# Designing a minibinder for an Actinomycetota methyltransferase

The target is demethylmenaquinone methyltransferase/2-methoxy-6-polyprenyl-1,4-benzoquinol methylase from Actinomycetota.

Target sequence: MSEHDDGVPDLVAKAVDRARELEFGYSCEHPVGPLLATLAAAVPRRGRILELGTGAGVGVAWIVSGLSGRADVTVRTVELDAALAAEVAVDLPEWVEVITGDGEALLPGLGRFDLIFADAPAGKWSGLELTLDAVRPGGMLIVDDMDLDQYANPDHRASTAAVRTTLTTDPRLVTTELPVGSGIILATRRG

Starting binder: MRKLNKLEKYRVQMASLEHSKFQARTFRALKRAVERGDITQAEADEFRAELQAVQDFLDELKKL

Co-folded model of the target and the binder:
Amino acid sequence: MSEHDDGVPDLVAKAVDRARELEFGYSCEHPVGPLLATLAAAVPRRGRILELGTGAGVGVAWIVSGLSGRADVTVRTVELDAALAAEVAVDLPEWVEVITGDGEALLPGLGRFDLIFADAPAGKWSGLELTLDAVRPGGMLIVDDMDLDQYANPDHRASTAAVRTTLTTDPRLVTTELPVGSGIILATRRG
Amino acid sequence: MRKLNKLEKYRVQMASLEHSKFQARTFRALKRAVERGDITQAEADEFRAELQAVQDFLDELKKL
Repeated sequence: MSEHDDGVPDLVAKAVDRARELEFGYSCEHPVGPLLATLAAAVPRRGRILELGTGAGVGVAWIVSGLSGRADVTVRTVELDAALAAEVAVDLPEWVEVITGDGEALLPGLGRFDLIFADAPAGKWSGLELTLDAVRPGGMLIVDDMDLDQYANPDHRASTAAVRTTLTTDPRLVTTELPVGSGIILATRRG
Repeated sequence: MRKLNKLEKYRVQMASLEHSKFQARTFRALKRAVERGDITQAEADEFRAELQAVQDFLDELKKL
């Protein structure tokens, strides 16, 4: 994998550099990053976007890159590690809300969203129903790390399979699985 | 040993998930190396056991 990717937005490139500097693993490998930006661009007027798991900021950087010229969209990103959240916040536009806390605990009070990117254990492997409740009718959920074959540990495979089963069988959702990156599940909540 | 706080539990959980991914890739590589004759099955089994011991440790650490 190339360590320099000159084809990405500047904000994304900075976040990737931060991830490398911190030795922090990150999501949004091609084409997941551009997919996330594309979905962000499609949110309705005054749309609301949530990321669970800010990490080094690569995902939220892709989201922001998809919103160039939009002053009407709310973006919230949640990170459990306060020091990491503070570091990432320095490089993001001030209108992006970087929230320190446990995503599972915060979800009931965060409101509902037109796009949720679930990129942390909280709200994905635990508390998934809270995340589903937070998706607006017509809104979308994107979940990574869903390829079972990437895990050797039976417990990890079982917990991931349970998430997959919930997302593909919930009657509120129209769901597809994309064999890209670490395995992506993309779901739209029915209107 | 003291109990892990929420952030420490998260970090151990992430480490366990990442090791599981590394383990899966390595097991596939070891299988192919045995098939090519680059290593013996006994050597591959020893490497598998070493990786599993790390996974077991991480999974025990999650219980604190």

All structures and binding effects described here are computed predictions, not laboratory measurements.

## Around the target's His156, Pro121 and Leu80

Q: What happens to binding in the K62E variant?

A: It likely goes up a great deal, and this variant becomes the parent sequence for the next trial. Lys62, near the end of the binder's second helix, only grazes the target's His156, and Glu62 makes no lasting contact with the target. The charge reversal might affect the binder's own helices or its longer-range electrostatics, but the contacts do not explain the gain.

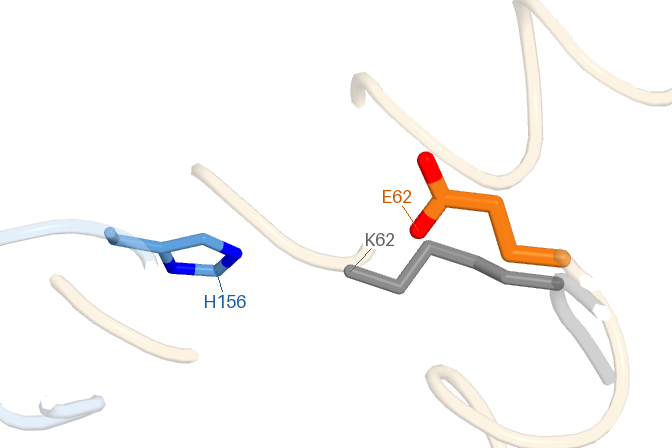
K62E beside the target's His156, with the old side chain in gray, the new one in orange and target residues in blue. In every panel, a dashed line is a polar contact in that particular model; only those that persist from model to model count as bonds in the text.

Q: Rate Q13L, in the binder's first helix: helps, hurts, or neutral?

A: Neutral, by prediction, so the parent sequence keeps Gln13. Glutamine and leucine both rest against the target's Pro121. A proline ring offers a nonpolar surface, but the carbon portion of glutamine apparently covers it well enough.

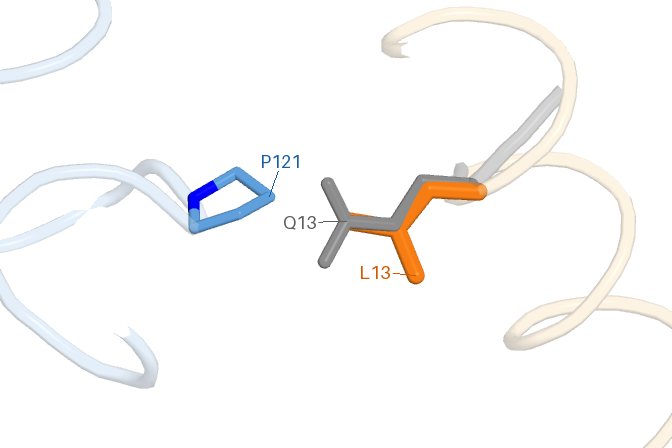
Q13L with the target's Pro121.

Q: Consider L7K. Does it raise, lower, or preserve binding to the target?

A: It is predicted to lower it sharply, and Leu7 stays. Near the start of the binder's first helix, Leu7 lies against the target's Leu80 and Asp81. Lysine only brushes Leu80 and forms no salt bridge with Asp81. Much farther along the helix, the binder's Phe27 also loses touch with the target's Ala152. This suggests that leucine's compact, nonpolar shape helps seat the whole helix.

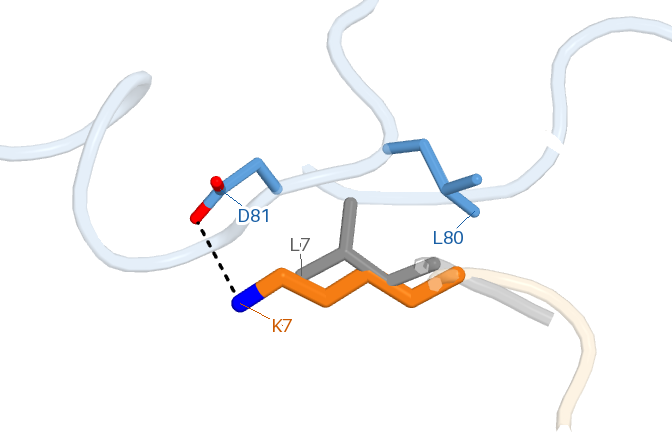
L7K with the target's Leu80 and Asp81.

Q: What happens to binding with D59L, in the binder's second helix?

A: It likely stays put, and the substitution is set aside. Asp59 forms a hydrogen bond with the target's Asn153 in the starting design, but hardly reaches it in the current parent sequence. Leucine makes only glancing contact with the target's Asn153 and His156, so one marginal contact seems to replace another.

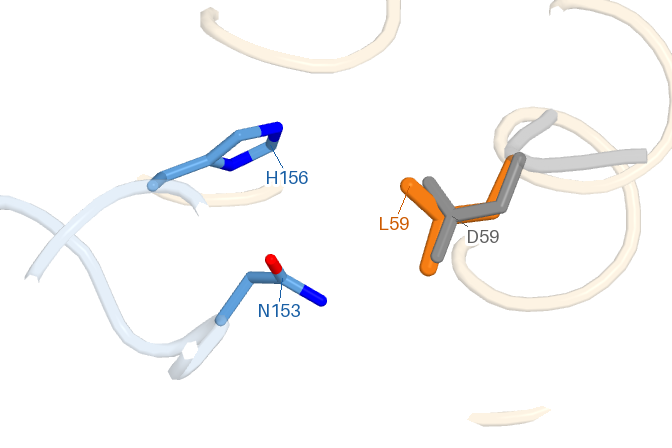
D59L with the target's Asn153 and His156.

## The target's surface from Asp145 to Asn153

Q: Does A24Y help, hurt, or make no difference?

A: It is predicted to hurt badly, so Ala24 remains. This first-helix alanine sits against the target's Ala152. With tyrosine there, the binder cannot be placed reliably on the target, leaving no new contacts to interpret. Two alanines allow a very close approach, and a large aromatic ring probably does not fit in that space.

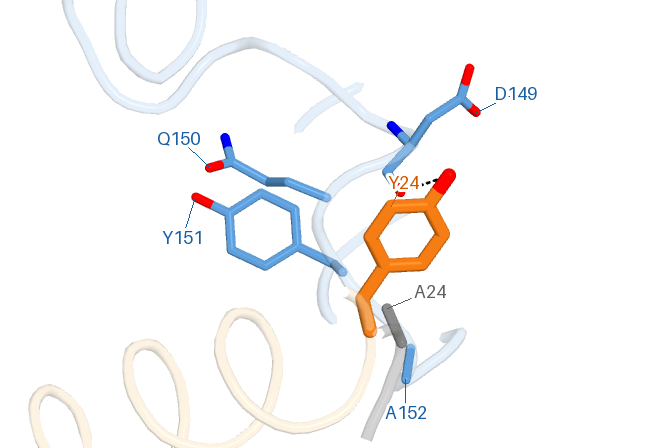
A24Y with the target's Asp149, Gln150, Tyr151 and Ala152.

Q: Consider K21Y, one helical turn earlier. Does it raise, lower, or preserve binding?

A: It lowers predicted binding greatly, and the parent sequence keeps its lysine. The binder's Lys21 forms a salt bridge with the target's Asp145, donates a hydrogen bond to Gln150, and lies along Gln150 and Tyr151. The tyrosine variant has no dependable bound arrangement. Lysine combines a flexible carbon chain with a positive tip, and a rigid, neutral ring presumably cannot do the same work.

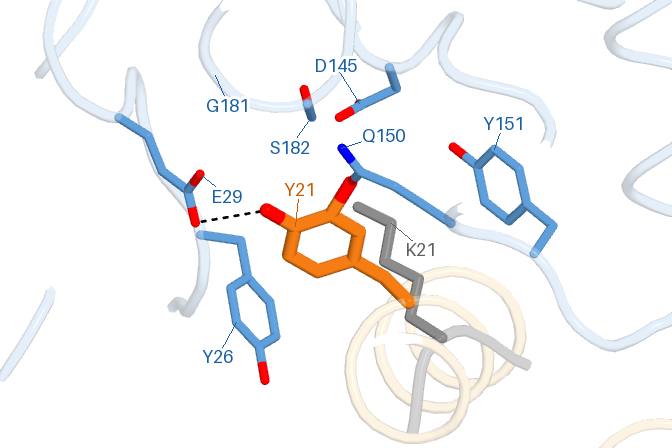
K21Y among target residues that include Asp145, Gln150 and Tyr151.

Q: What happens to binding in the D59S variant?

A: It likely changes little, so Asp59 stays. The binder's serine, like the aspartate it replaces, only skims the target's Asn153. Acidic, nonpolar and small polar side chains all fare alike here, which fits their slight contact with the target.

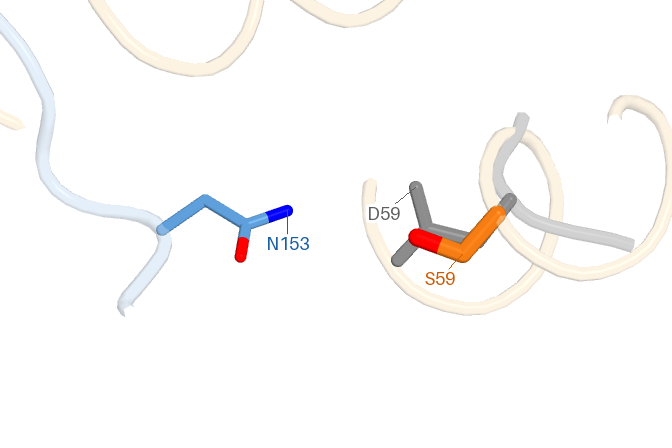
D59S with the target's Asn153.

## Along the binder's first helix and its neighbor

Q: Rate L7R together with Q55L: helps, hurts, or neutral?

A: The pair is predicted to hurt severely, and neither substitution is kept. The binder's Arg7 has only faint contact with the target's Leu80 and Asp81, where leucine sits snugly. In the second helix, Leu55 keeps glutamine's contact with the target's Asn153 and adds Ala152.

Other contacts shift too. The binder's Ala24 gains the target's Gln150, while the binder's Lys6 and Gln23 lose the target's Leu80 and Ala152, respectively. The resemblance to L7K makes position 7 the likelier cause, but this trial cannot separate the two substitutions.

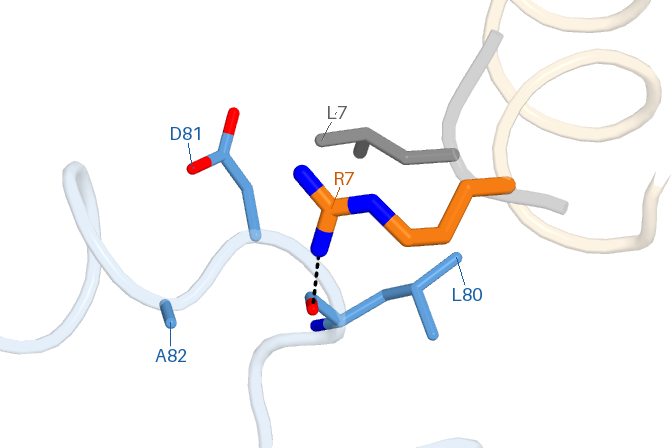
L7R with the target's Leu80, Asp81 and Ala82.

Q: Does L17Q raise, lower, or preserve binding to the target?

A: It is expected to lower it, so Leu17 is retained. This residue, midway along the binder's first helix, nestles among the target's Trp125, Tyr151 and His156. Glutamine still meets Trp125 and His156 but loses Tyr151. A cluster of aromatic rings probably suits a branched hydrocarbon better than a polar amide.

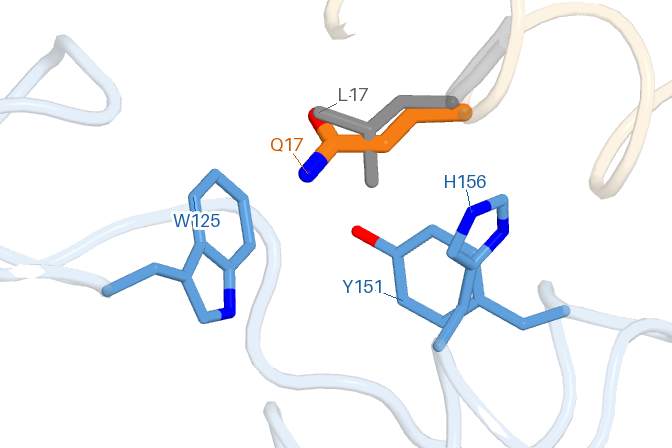
L17Q with the target's Trp125, Tyr151 and His156.

Q: What happens to binding in the M14I variant?

A: It likely stays about level, and Met14 remains. Both side chains press against the target's Pro121 from the binder's first helix. As at neighboring position 13, the proline seems to accept more than one shape of partner.

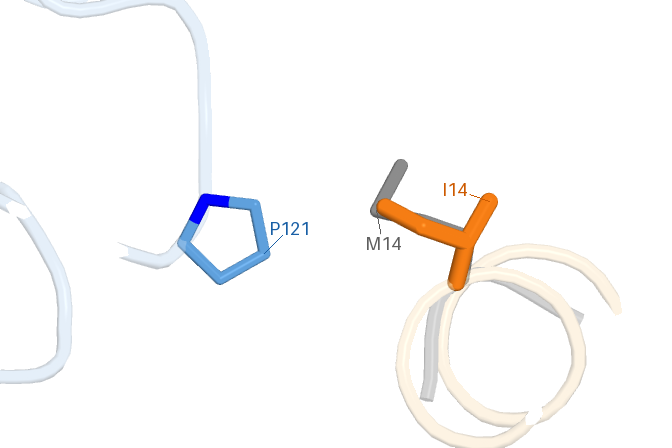
M14I with the target's Pro121.

Q: Rate Y10H together with D59N: helps, hurts, or neutral?

A: The pair helps predicted binding, and both substitutions enter the parent sequence. In the binder's first helix, His10 preserves tyrosine's contacts with the target's Leu80 and Pro121 using a smaller ring. In the second helix, Asn59 forms a hydrogen bond with the target's Asn153, which Asp59 only grazes.

An amide can both donate and accept hydrogen bonds, making this a plausible source of the gain. Neither substitution is tested alone, however, so the credit belongs to the pair.

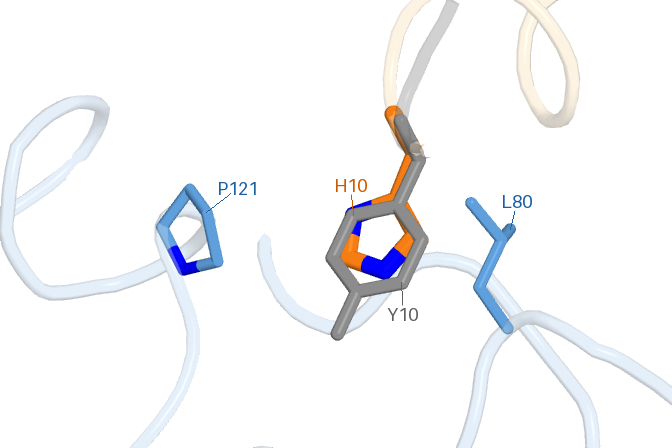
Y10H with the target's Leu80 and Pro121.

Q: Consider Q23S. Does it raise, lower, or preserve binding?

A: It raises it, according to the prediction, and Ser23 joins the parent sequence. Gln23, in the binder's first helix, leans on the target's Ala152, whereas serine scarcely reaches it. The lost contact does not itself explain an improvement. A shorter side chain may let the helix settle more comfortably against this target loop.

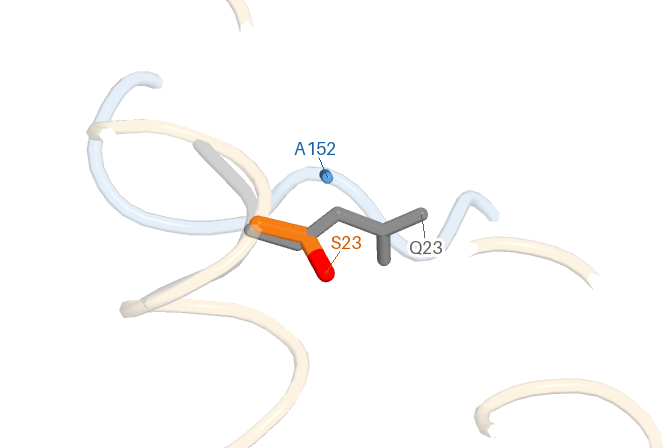
Q23S with the target's Ala152.

Q: What happens to binding when K6V and H10I are combined?

A: It likely falls steeply, and both substitutions are dropped. In the parent sequence, the binder's Lys6 lies against the target's Asp102 and forms a salt bridge with it, while the binder's His10 covers the target's Leu80 and Pro121. The variant yields no trustworthy placement on the target.

Valine cannot make that salt bridge, and isoleucine lacks the flat ring shared by tyrosine and histidine. Both also branch close to the backbone, which can be less favorable in a helix. Either substitution, or both, could be responsible.

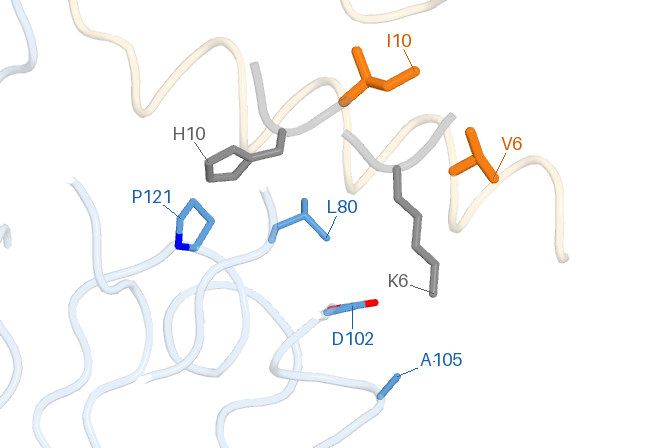
K6V and H10I, with the variant overlaid on the parent sequence's pose, near the target's Leu80, Asp102, Ala105 and Pro121.

## The binder's loop and flanking helices

Q: Rate D38S: helps, hurts, or neutral?

A: It is predicted to be neutral, and Asp38 stays. This position lies in the loop joining the binder's helices, and neither aspartate nor serine has a sustained contact with the target. Removing the charge here apparently matters little.

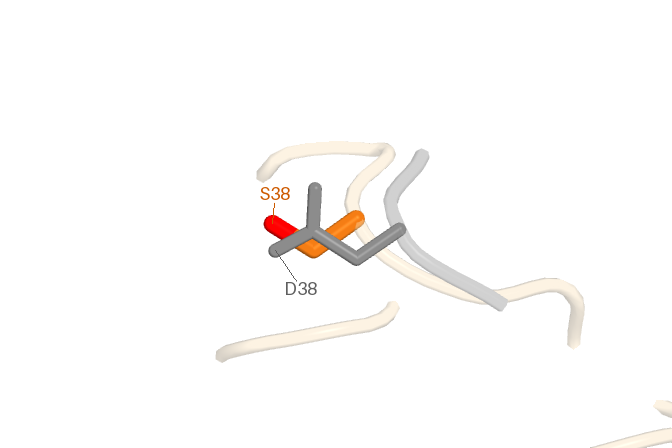
D38S, with no target residue near enough to be drawn.

Q: Consider S20Y, in the binder's first helix. Does it raise, lower, or preserve binding?

A: It lowers computed binding by a wide margin, so Ser20 is kept. The serine tucks against the target's Tyr151 and His156. It makes hydrogen bonds to His156 and to the backbone of the target's Ala152 and Asn153, and its own backbone also bonds to that of Ala152.

With tyrosine, the binder's position becomes too uncertain to read. Tyrosine also carries a hydroxyl, but at the far end of a bulky ring, so it probably both misses these partners and crowds the site.

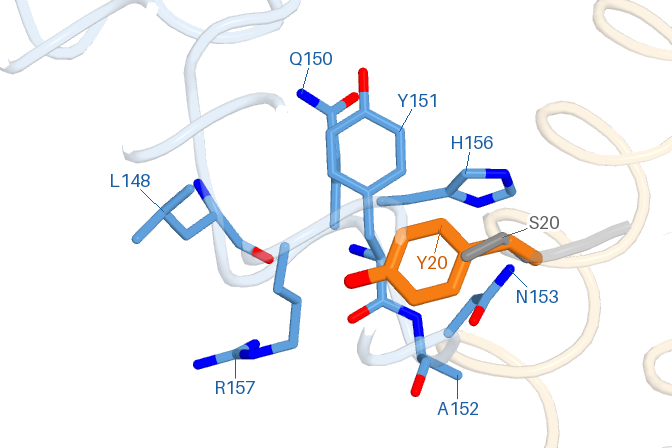
S20Y, with the variant overlaid on the parent sequence's pose, among target residues that include Tyr151, Ala152, Asn153 and His156.

Q: What happens to binding in the F47G variant?

A: It likely stays much the same, and Phe47 remains. Neither residue at this position in the binder's second helix holds a contact with the target. Glycine generally weakens helices, so an unchanged binding prediction is no assurance that the binder would be equally stable.

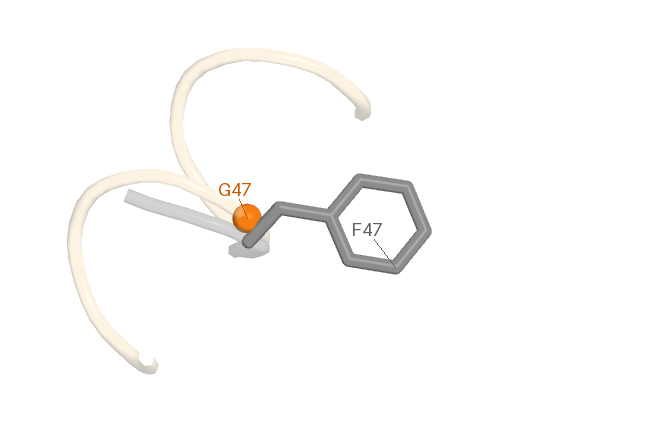
F47G, with no target residue close enough to appear.

## What this target wants from a binder

The best design carries K62E, Y10H, D59N and Q23S. Its predicted binding is far better than that of the starting binder, and its interface is modelled with confidence.

Final binder: MRKLNKLEKHRVQMASLEHSKFSARTFRALKRAVERGDITQAEADEFRAELQAVQDFLNELEKL

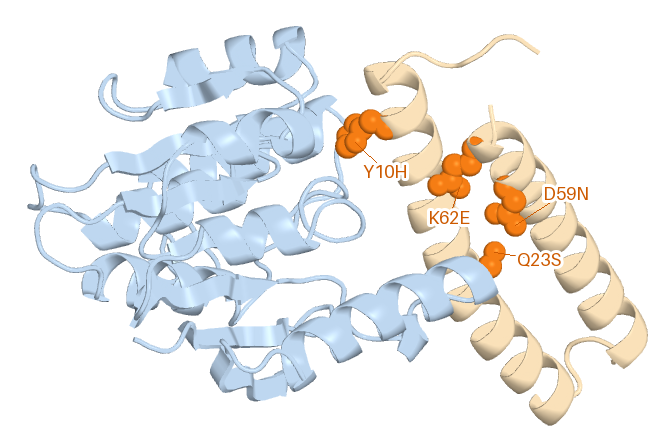
The whole final complex, with the target in pale blue, the binder in pale orange and side chains that differ from the start as orange spheres.

The predictions favor a first helix that carries most of the interface. At one end, they favor the binder's Leu7 against the target's Leu80 and Asp81. Beside it, the best design keeps Lys6 paired with the target's Asp102 and a ring at position 10 over the target's Leu80 and Pro121, although those binder positions are only tested in combinations.

Farther along, the predictions favor nonpolar Leu17 in the target's aromatic cluster and positively charged Lys21 at the target's Asp145. Near the target's Ala152, they favor small binder residues: Ser20 for its hydrogen bonds, Ala24 for close approach, and serine over glutamine at position 23.

The second helix plays a smaller part, with Gln55 and Asn59 meeting the target's Asn153. Its Glu62 is strongly favored over lysine for reasons the contacts do not reveal. Binder positions 13, 14, 38 and 47 tolerate the substitutions tried, while Arg11, Ser16, Phe27 and Arg28 contact the target but remain untested.

The predictions argue against long, positively charged side chains at binder position 7, a polar amide at 17, tyrosine at 20, 21 or 24, and giving up Lys6 and the ring at position 10 together.